# Fitting a nanobody to a charged protein surface

A surface crowded with charges is awkward to bind, because every lysine or carboxylate that a binder covers gives up water and needs something in return. This site, on a biotin/lipoyl-containing protein from Pseudoramibacter alactolyticus, mixes both charges with exposed backbone and a small hydrophobic patch.

The target sequence: MRMGAFRDIPSVILQRHRRCGIAKQFGKEQSMKQINMPKYGATMEEGEVTKWLVKVGDKVEKGDPIAEIESEKLSNTLEALESGTVKELLVEEGGEAKVGDPIMILE

The starting binder, a nanobody (VHH): DVQLQASGGGSVQAGGSLRLSCVASQNIESFTLLGWYRQVPGSQRERVALIAQGLLFYAGSVEGRFTISRDNAKNSIYLQMNNLKPEDSAVYYCRASSSNDYWGQGTQVTVSS

This is the structural model for those sequences.
């Protein structure tokens, strides 16, 4: 049985006497992970998310297929590199993103 | 909550076939991922075959030999394993996941050379 691995971190309250010592209070943001548009070919600069294989709220484990990605010469299945819960899909199906740009947030 | 019960494992000679079944205690259509994983003692559990949003995915070591399928009316997920090899020996676990992640208890497959 496997639980999703989760980088540990803290949360937010900036009481007045708290401006930012709150990496822990920003724990949600520190515990959130960006999944970026991968580079599948040496000359690839952009990719299209042709299909999301997960929905917001889904629990994923490392290795799960999460999206179908196409570029001019290649198509590949993007797999989760970390476990977590899908918080946001930043690119709609059919949308494009440059290599390295975030396309999904996991928490 | 949701229970998954795997069955169909056993011992076979190399080249043989087995069919694994996994029955869920409720409807499986709501899950975004259904699949089979396997684990050999001392190793990490590895993906074998998945159904994600209607698409099928296979580990390279089993592609062409294994077929995952499902029967929504029976709340069941299947793994047809053909041309089995000793390397396929493992405990096989079924999984159903969406906002919650459920695993079966496993069924042993042993392939003799």
């Amino acid at each position: 049985m496997r639980m999703g691995a989760f980088r540990d971190i803290p949360s937010v309250i900036l009481q007045r006497h708290r401006r930012c010592g709150i990496a822990k209070q920003f724990g949600k943001e520190q515990s959130m992970k960006q999944i970026n548009m991968p580079k599948y070919g040496a000359t690839m600069e952009e990719g299209e998310v042709t299909k999301w294989l997960v929905k917001v709220g889904d629990k994923v484990e490392k290795g799960d297929p999460i999206a179908e990605i196409e570029s001019e010469k290649l198509s590949n299945t993007l797999e989760a590199l970390e476990s977590g819960t899908v918080k946001e899909l930043l690119v709609e199906e059919g949308g494009e993103a440059k290599v390295g740009d975030p396309i999904m947030i996991l928490e | 909550d949701v229970q998954l019960q795997a069955s169909g494992g056993g011992s076979v000679q190399a080249g043989g076939s087995l069919r694994l079944s996994c029955v869920a205690s409720q409807n499986i259509e709501s899950f975004t991922l259904l699949g089979w994983y396997r684990q050999v003692p001392g190793s990490q559990r590895e993906r074998v075959a998945l159904i994600a949003q209607g698409l099928l995915f296979y580990a390279g070591s089993v592609e062409g030999r294994f077929t995952i399928s499902r029967d929504n009316a029976k709340n069941s997920i299947y793994l047809q394993m053909n041309n089995l090899k000793p390397e396929d020996s493992a405990v096989y676990y079924c999984r159903a996941s969406s906002s919650n992640d459920y695993w079966g208890q496993g069924t042993q497959v042993t392939v003799s050379s």

Every structure and outcome here is a computational prediction, with nothing measured in a lab. Residues are numbered sequentially along each chain, not by an antibody scheme.

At the start, the binder's CDR2 loop covers target L53 and P65, CDR1 meets target K55, D58 and D64, and CDR3 hydrogen-bonds to the backbone of target K59. Binder R47 and R95 form salt bridges with target E79 and D64, respectively. Each round applies script-chosen changes to the running best, initially this design.

## CDR2 and the strand-facing part of CDR3

Round 1 tries A52V+S97A+S98K, for a large predicted loss. Binder A52 in CDR2 had grazed target L53 and P65, while both CDR3 serines bonded to the backbone of target K59. The variant has no reliable placement on the target. Alanine lacks serine's hydroxyl, and the new lysine might repel target K59, but these possibilities cannot be separated.

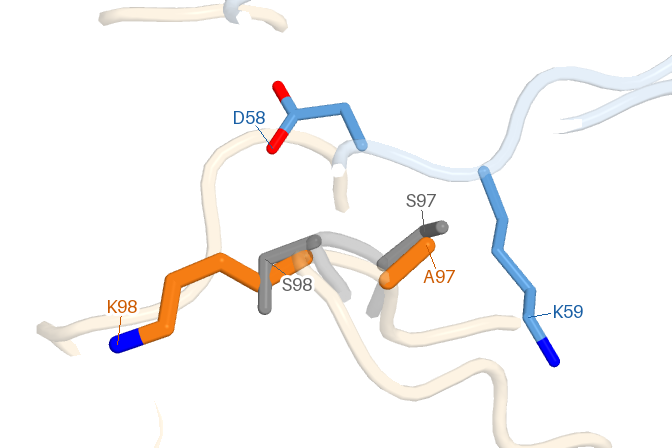
Binder S98K and S97A beside target D58 and K59, with old side chains in gray, new ones in orange and target residues in blue. Here and below, any dashes link polar atoms that lie close in one sampled model; only those that persist from model to model count as bonds in the text.

Round 2 makes F57T in CDR2, and predicted affinity falls. The phenylalanine rests against target L53, P65 and T77, whereas threonine keeps only P65. Binder L55 also loses target K51 and E68. New hydrogen bonds elsewhere do not compensate, suggesting that this patch rewards a broad side chain that shields it from water.

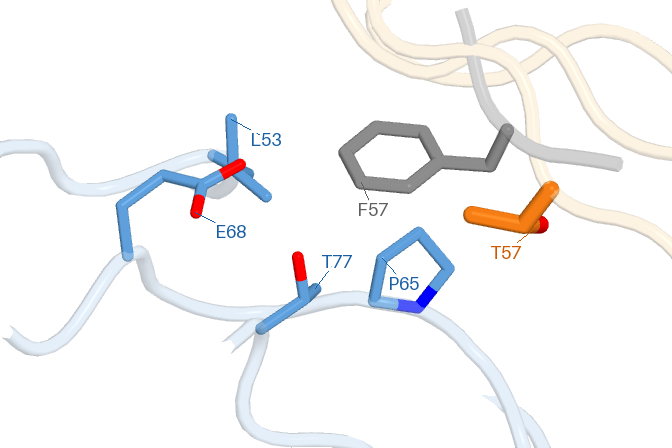
Binder F57T with target L53, P65, E68 and T77.

Round 3, A52T+F57M+S97M, is predicted to destabilize the complex severely. It enlarges the alanine near target L53 and P65, swaps the ring on that patch for a flexible chain, and removes the hydroxyl bonded to target K59. No dependable structure emerges to show which matters most.

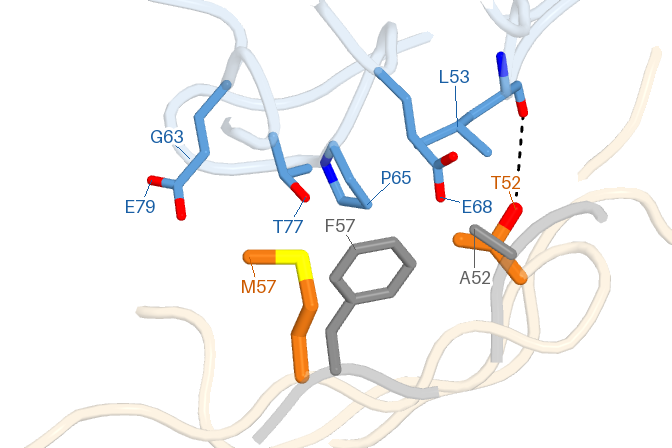
Binder F57M and A52T amid target L53, P65, E68 and T77.

Round 4 combines Q53G+G54D+S98G and is predicted to weaken binding. Binder Q53 had leaned on target L53, a contact glycine loses. The new D54 only brushes target K51, and G98 retains the backbone bond to target K59. The binder also shifts, separating its Y37 from target D64, its L55 from K51 and its F57 from L53. That lost contact may account for the decline.

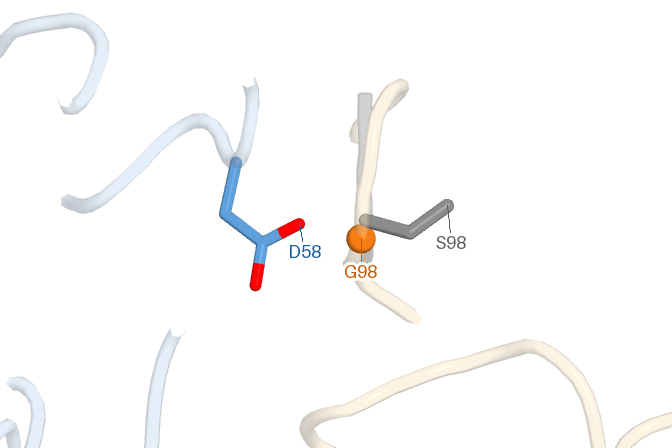
Binder S98G near target D58.

## CDR1 and the neighbouring loops

Round 5 introduces L33P in CDR1, and predicted affinity falls steeply. Leucine had lain against target D64, and the variant cannot be positioned with confidence. Proline shortens the side chain, removes the backbone NH and restricts the chain's angles, so the damage may involve loop shape as well as packing.

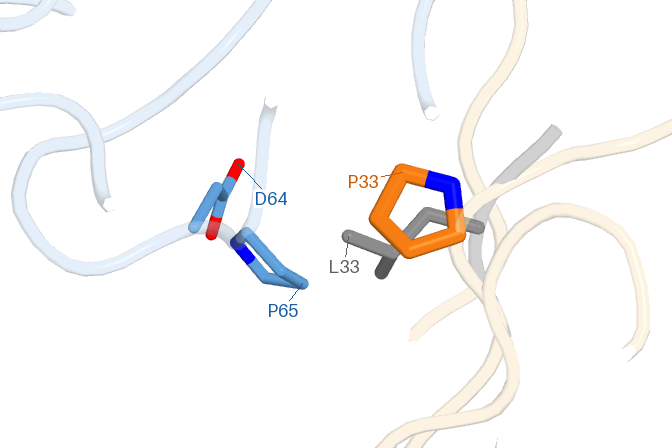
Binder L33P, overlaid on the earlier design's pose, with target D64 and P65.

Round 6 tests Q53E+S97T+N100P, giving a large predicted loss. Previously, binder Q53 touched target L53, S97 bonded to target K59, and N100 skimmed that same lysine. The variant's binding mode is uncertain. An added charge, a branched side chain or a stiffened CDR3 could each be responsible.

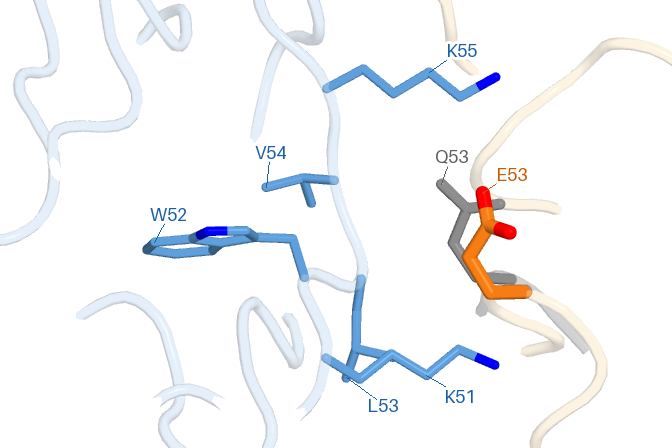
Binder Q53E beside target K51, W52, L53, V54 and K55.

In round 7, T32Y+L33V+L55H is predicted to weaken binding greatly. Binder T32 had fitted against target K55 and hydrogen-bonded to D58, L33 had met target D64, and L55 had spanned target K51, L53 and E68. With no trustworthy new arrangement, crowding by tyrosine and the loss of leucine packing remain guesses.

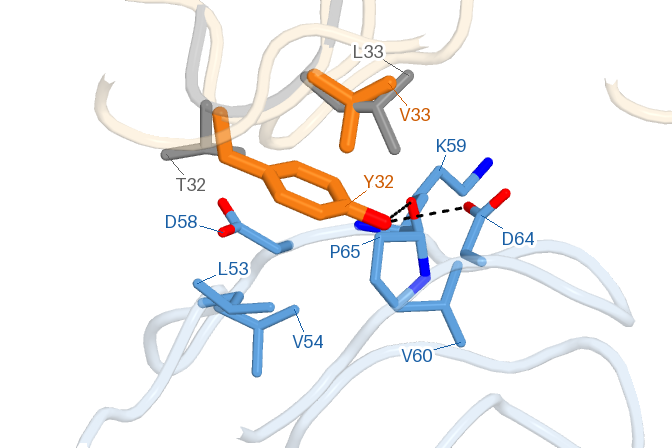
Binder T32Y and L33V among target V54, D58, V60, D64 and P65.

Round 8 makes T32K+L50F+R95E, and predicted affinity drops sharply. The old residues contacted target K55 and D58, P65, and E61 and D64, respectively, and the new ones have no settled placement. The charge reversal is a natural suspect, since it puts an acid where binder R95 faced target acids, but this round does not isolate it.

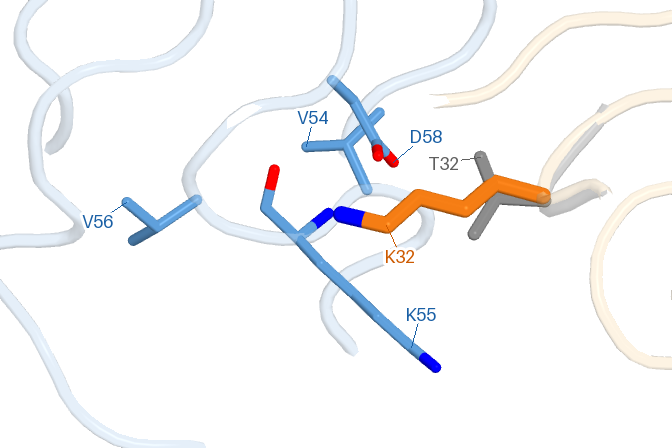
Binder T32K, overlaid on the earlier design's pose, with target V54, K55, V56 and D58.

## The hydrophobic patch and nearby acids

Round 9 tries F57Y, leaving predicted affinity essentially unchanged. Tyrosine covers target L53, P65 and T77 just as phenylalanine does, and adds a hydrogen bond to target E68. Other contacts appear around target K59 and E61, while binder L55 loses target L53 and E68. Together with round 2, this suggests that the ring matters more than a hydroxyl. The running best keeps F57.

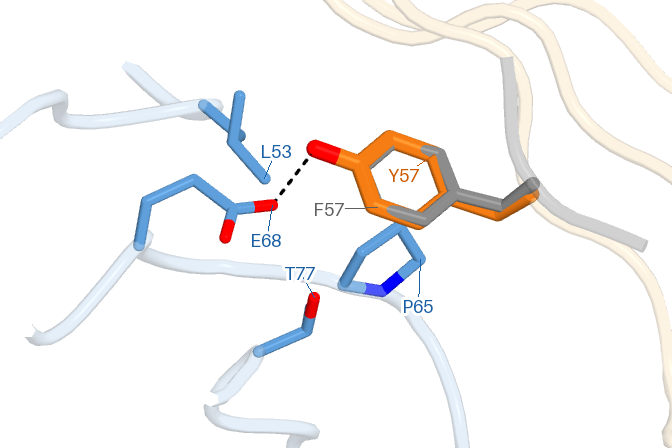
Binder F57Y with target L53, P65, E68 and T77.

Round 10 makes R95H in CDR3, which is predicted to destabilize the complex greatly. Arginine had lain along target E61 and paired with D64, and without it no convincing complex forms. Histidine is shorter and mostly uncharged at neutral pH, so this acidic spot probably needs reach, positive charge or both.

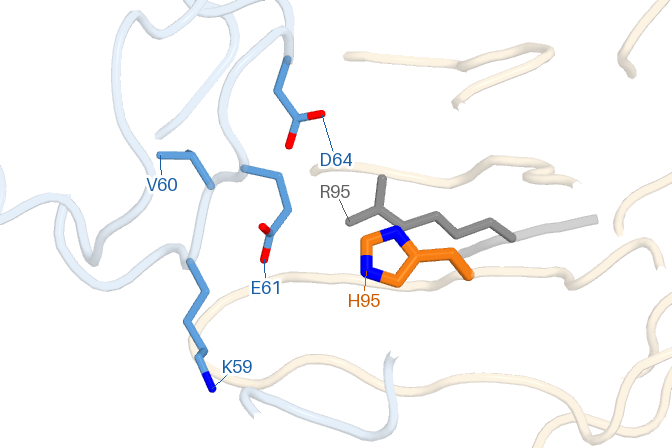
Binder R95H beside target K59, V60, E61 and D64.

## Around target K55, D58 and K59

Round 11 brings T32S+S99P+N100G, a predicted gain that becomes the running best. Binder S32 only grazes target K55 and lacks threonine's hydrogen bond to D58. In CDR3, P99 and G100 give up their predecessors' faint contacts around target K59.

Elsewhere, binder R45 pairs with target E61, L50 reaches target D64, and Q53 bonds to the backbone of target W52, although binder L33 and L55 lose packing. The changed residues' own contacts do not explain the gain. Proline and glycine may reshape CDR3 so that the binder sits differently.

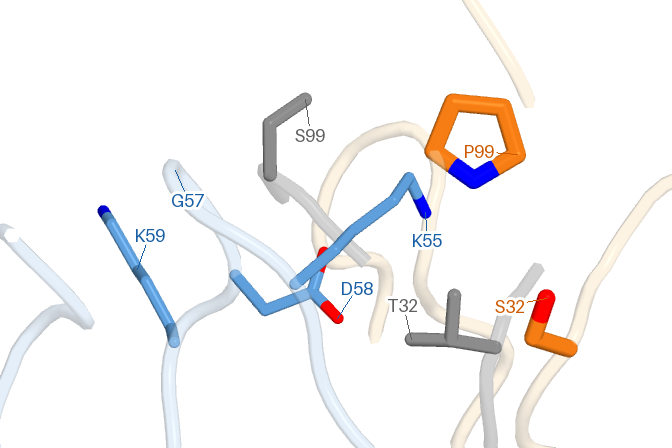
Binder T32S and S99P with target K55, G57, D58 and K59.

Round 12 adds S30I+S98G+D101L, and predicted affinity rises. Binder D101 had touched target K59 while sitting close to the like charge of E61. Leucine lies against both, plausibly using their hydrocarbon stems without the repulsion. Binder S98, by now bonded to target K55 and D58, gives way to a glycine that pairs backbone to backbone with K59.

Binder I30 merely skims target K55, while S32 gains a hydrogen bond to target D58. Some framework contacts disappear, including binder R45's salt bridge. All three changes carry forward, and they share the credit.

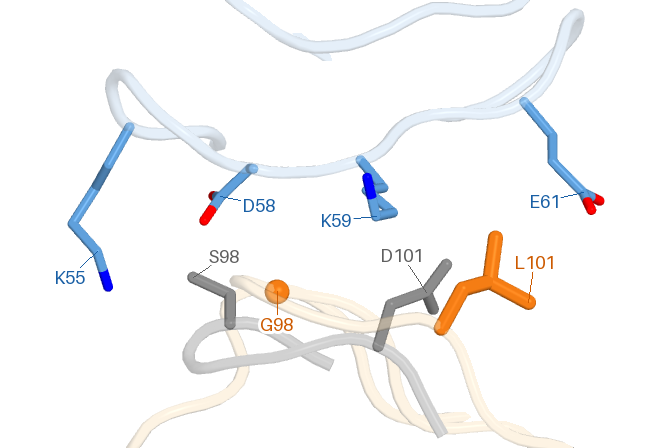
Binder S98G and D101L with target K55, D58, K59 and E61.

Round 13 applies G98D+P99K+L101P to CDR3, with a large predicted loss. The contacts offer little explanation: binder position 98 keeps its backbone bond, 99 stays peripheral, and 101 still meets target K59 and E61. An acid near target D58, a lysine near K59 or strain from the relocated proline might contribute.

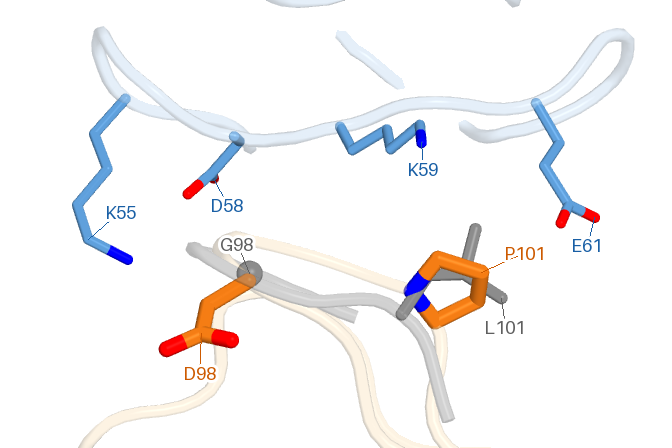
Binder G98D and L101P with target K55, D58, K59 and E61.

## Across the three loops

Round 14, L33P+F57G+R95T, is predicted to weaken binding drastically. It removes the leucine on target D64 and P65, the ring on the hydrophobic patch and the salt bridge to target D64, leaving no credible bound arrangement. This fits the losses from single changes at these positions in rounds 2, 5 and 10.

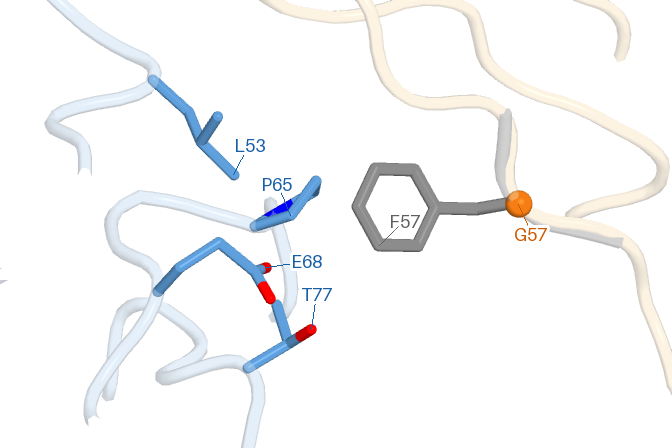
Binder F57G, overlaid on the earlier design's pose, with target L53, P65, E68 and T77.

Round 15 restores three starting residues through S32T+G98S+L101D, and predicted affinity falls a long way. The outgoing residues contacted target D58, K59 and E61, and their replacements cannot be placed reliably. Renewed repulsion from target E61 may play a part. Yet the same residues were compatible with the starting interface, so their effect seems to depend on the surrounding loop sequence.

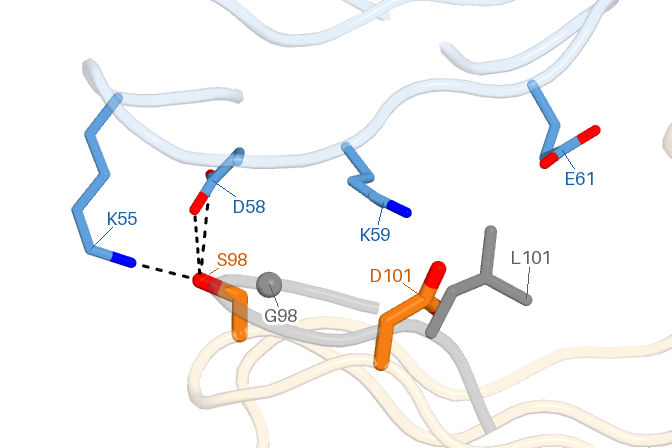
Binder G98S and L101D with target K55, D58, K59 and E61.

## The target stretch from K51 to D58

Round 16 makes G54D alone, which is predicted to strengthen binding and joins the running best. Glycine had no lasting contact, while the aspartate in CDR2 forms a salt bridge with target K51. Binder Q53 also settles against that lysine, and S32 and L33 reach target V54.

The same change was part of the loss in round 4, where it hardly reached K51. Perhaps it needs binder Q53 beside it, or the loop changes adopted since. A losing combination can conceal a useful change.

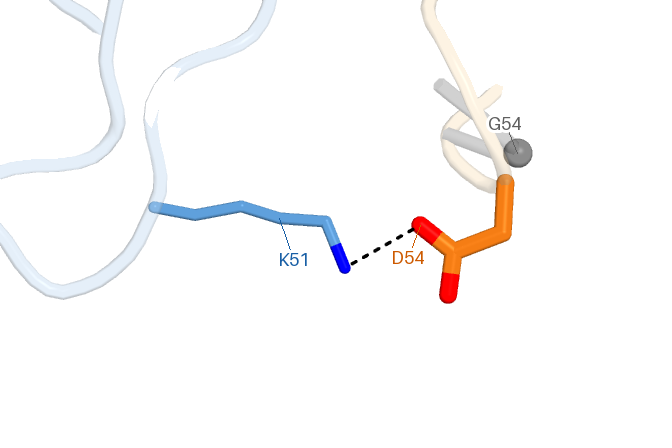
Binder G54D beside target K51.

Round 17 tries S32L+L33I+G100P, producing a large predicted loss. Binder S32 had hydrogen-bonded to target K55 and D58, L33 had touched target V54 and D64, and G100 had brushed target K59. The new geometry is unresolved. Leucine cannot supply serine's hydroxyl, and isoleucine or proline may distort their loops.

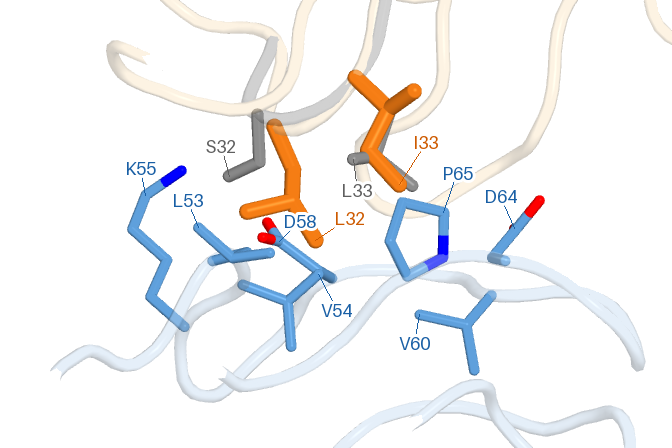
Binder S32L and L33I, overlaid on the earlier design's pose, with target V54, K55, D58 and D64.

Round 18 tests I30Y+S32Y+P99Q and is predicted to destabilize the complex heavily. Binder positions 30 and 99 remain marginal contacts. Y32 trades serine's hydrogen bonds for others to target D64 and the K59 backbone, and lies across V54, D58 and V60. Meanwhile binder L33 loses target V54 and D64 while gaining P65, and A52 loses target L53. The bulky ring may win its contacts at its neighbours' expense.

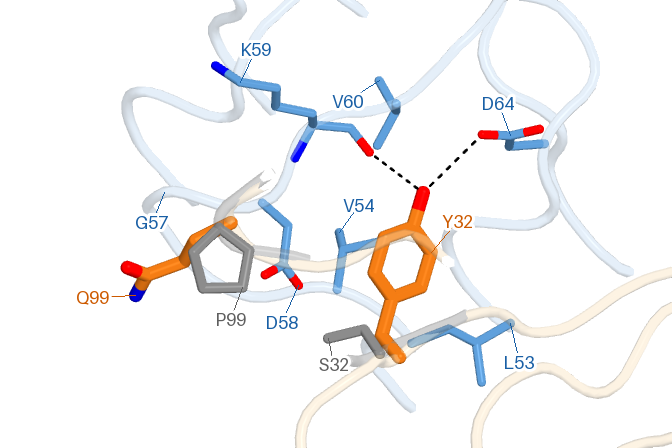
Binder S32Y and P99Q among target V54, D58, K59, V60 and D64.

## The interface as a whole

The best design overall comes from round 16. It carries S30I+T32S+G54D+S98G+S99P+N100G+D101L, with a confidently modelled interface and a large predicted gain over the start.

Its sequence: DVQLQASGGGSVQAGGSLRLSCVASQNIEIFSLLGWYRQVPGSQRERVALIAQDLLFYAGSVEGRFTISRDNAKNSIYLQMNNLKPEDSAVYYCRASGPGLYWGQGTQVTVSS

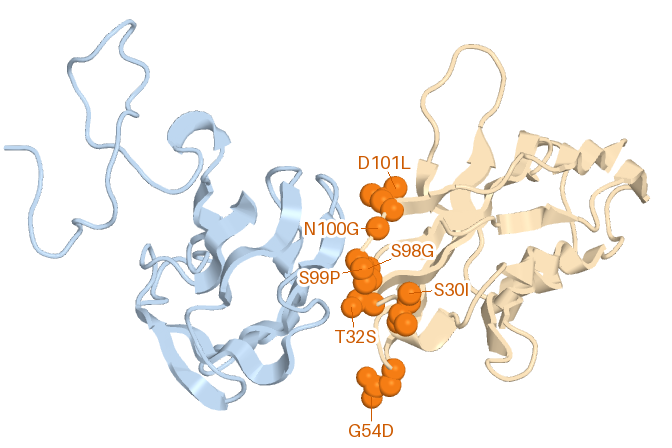
The whole final complex, with the target in pale blue, the binder in pale orange and side chains that differ from the start as orange spheres.

The predictions favor an aromatic ring at binder position 57 over target L53, P65 and T77, leucine at 33 against target V54 and D64, and arginine at 95 facing target E61 and D64. They also favor aspartate at binder 54 opposite target K51. Single changes support each of these choices. Binder R47's salt bridge to target E79 is present at the start and the end, but is never tested.

With less certainty, since the evidence comes from combinations, they favor a small hydroxyl side chain at binder 32, serine and glycine at 97 and 98 along the backbone of target K59, proline and glycine at 99 and 100, and leucine in place of an acid at 101. They argue against bulk at binder 32, proline at 33, and giving up either the ring at 57 or the long positive side chain at 95.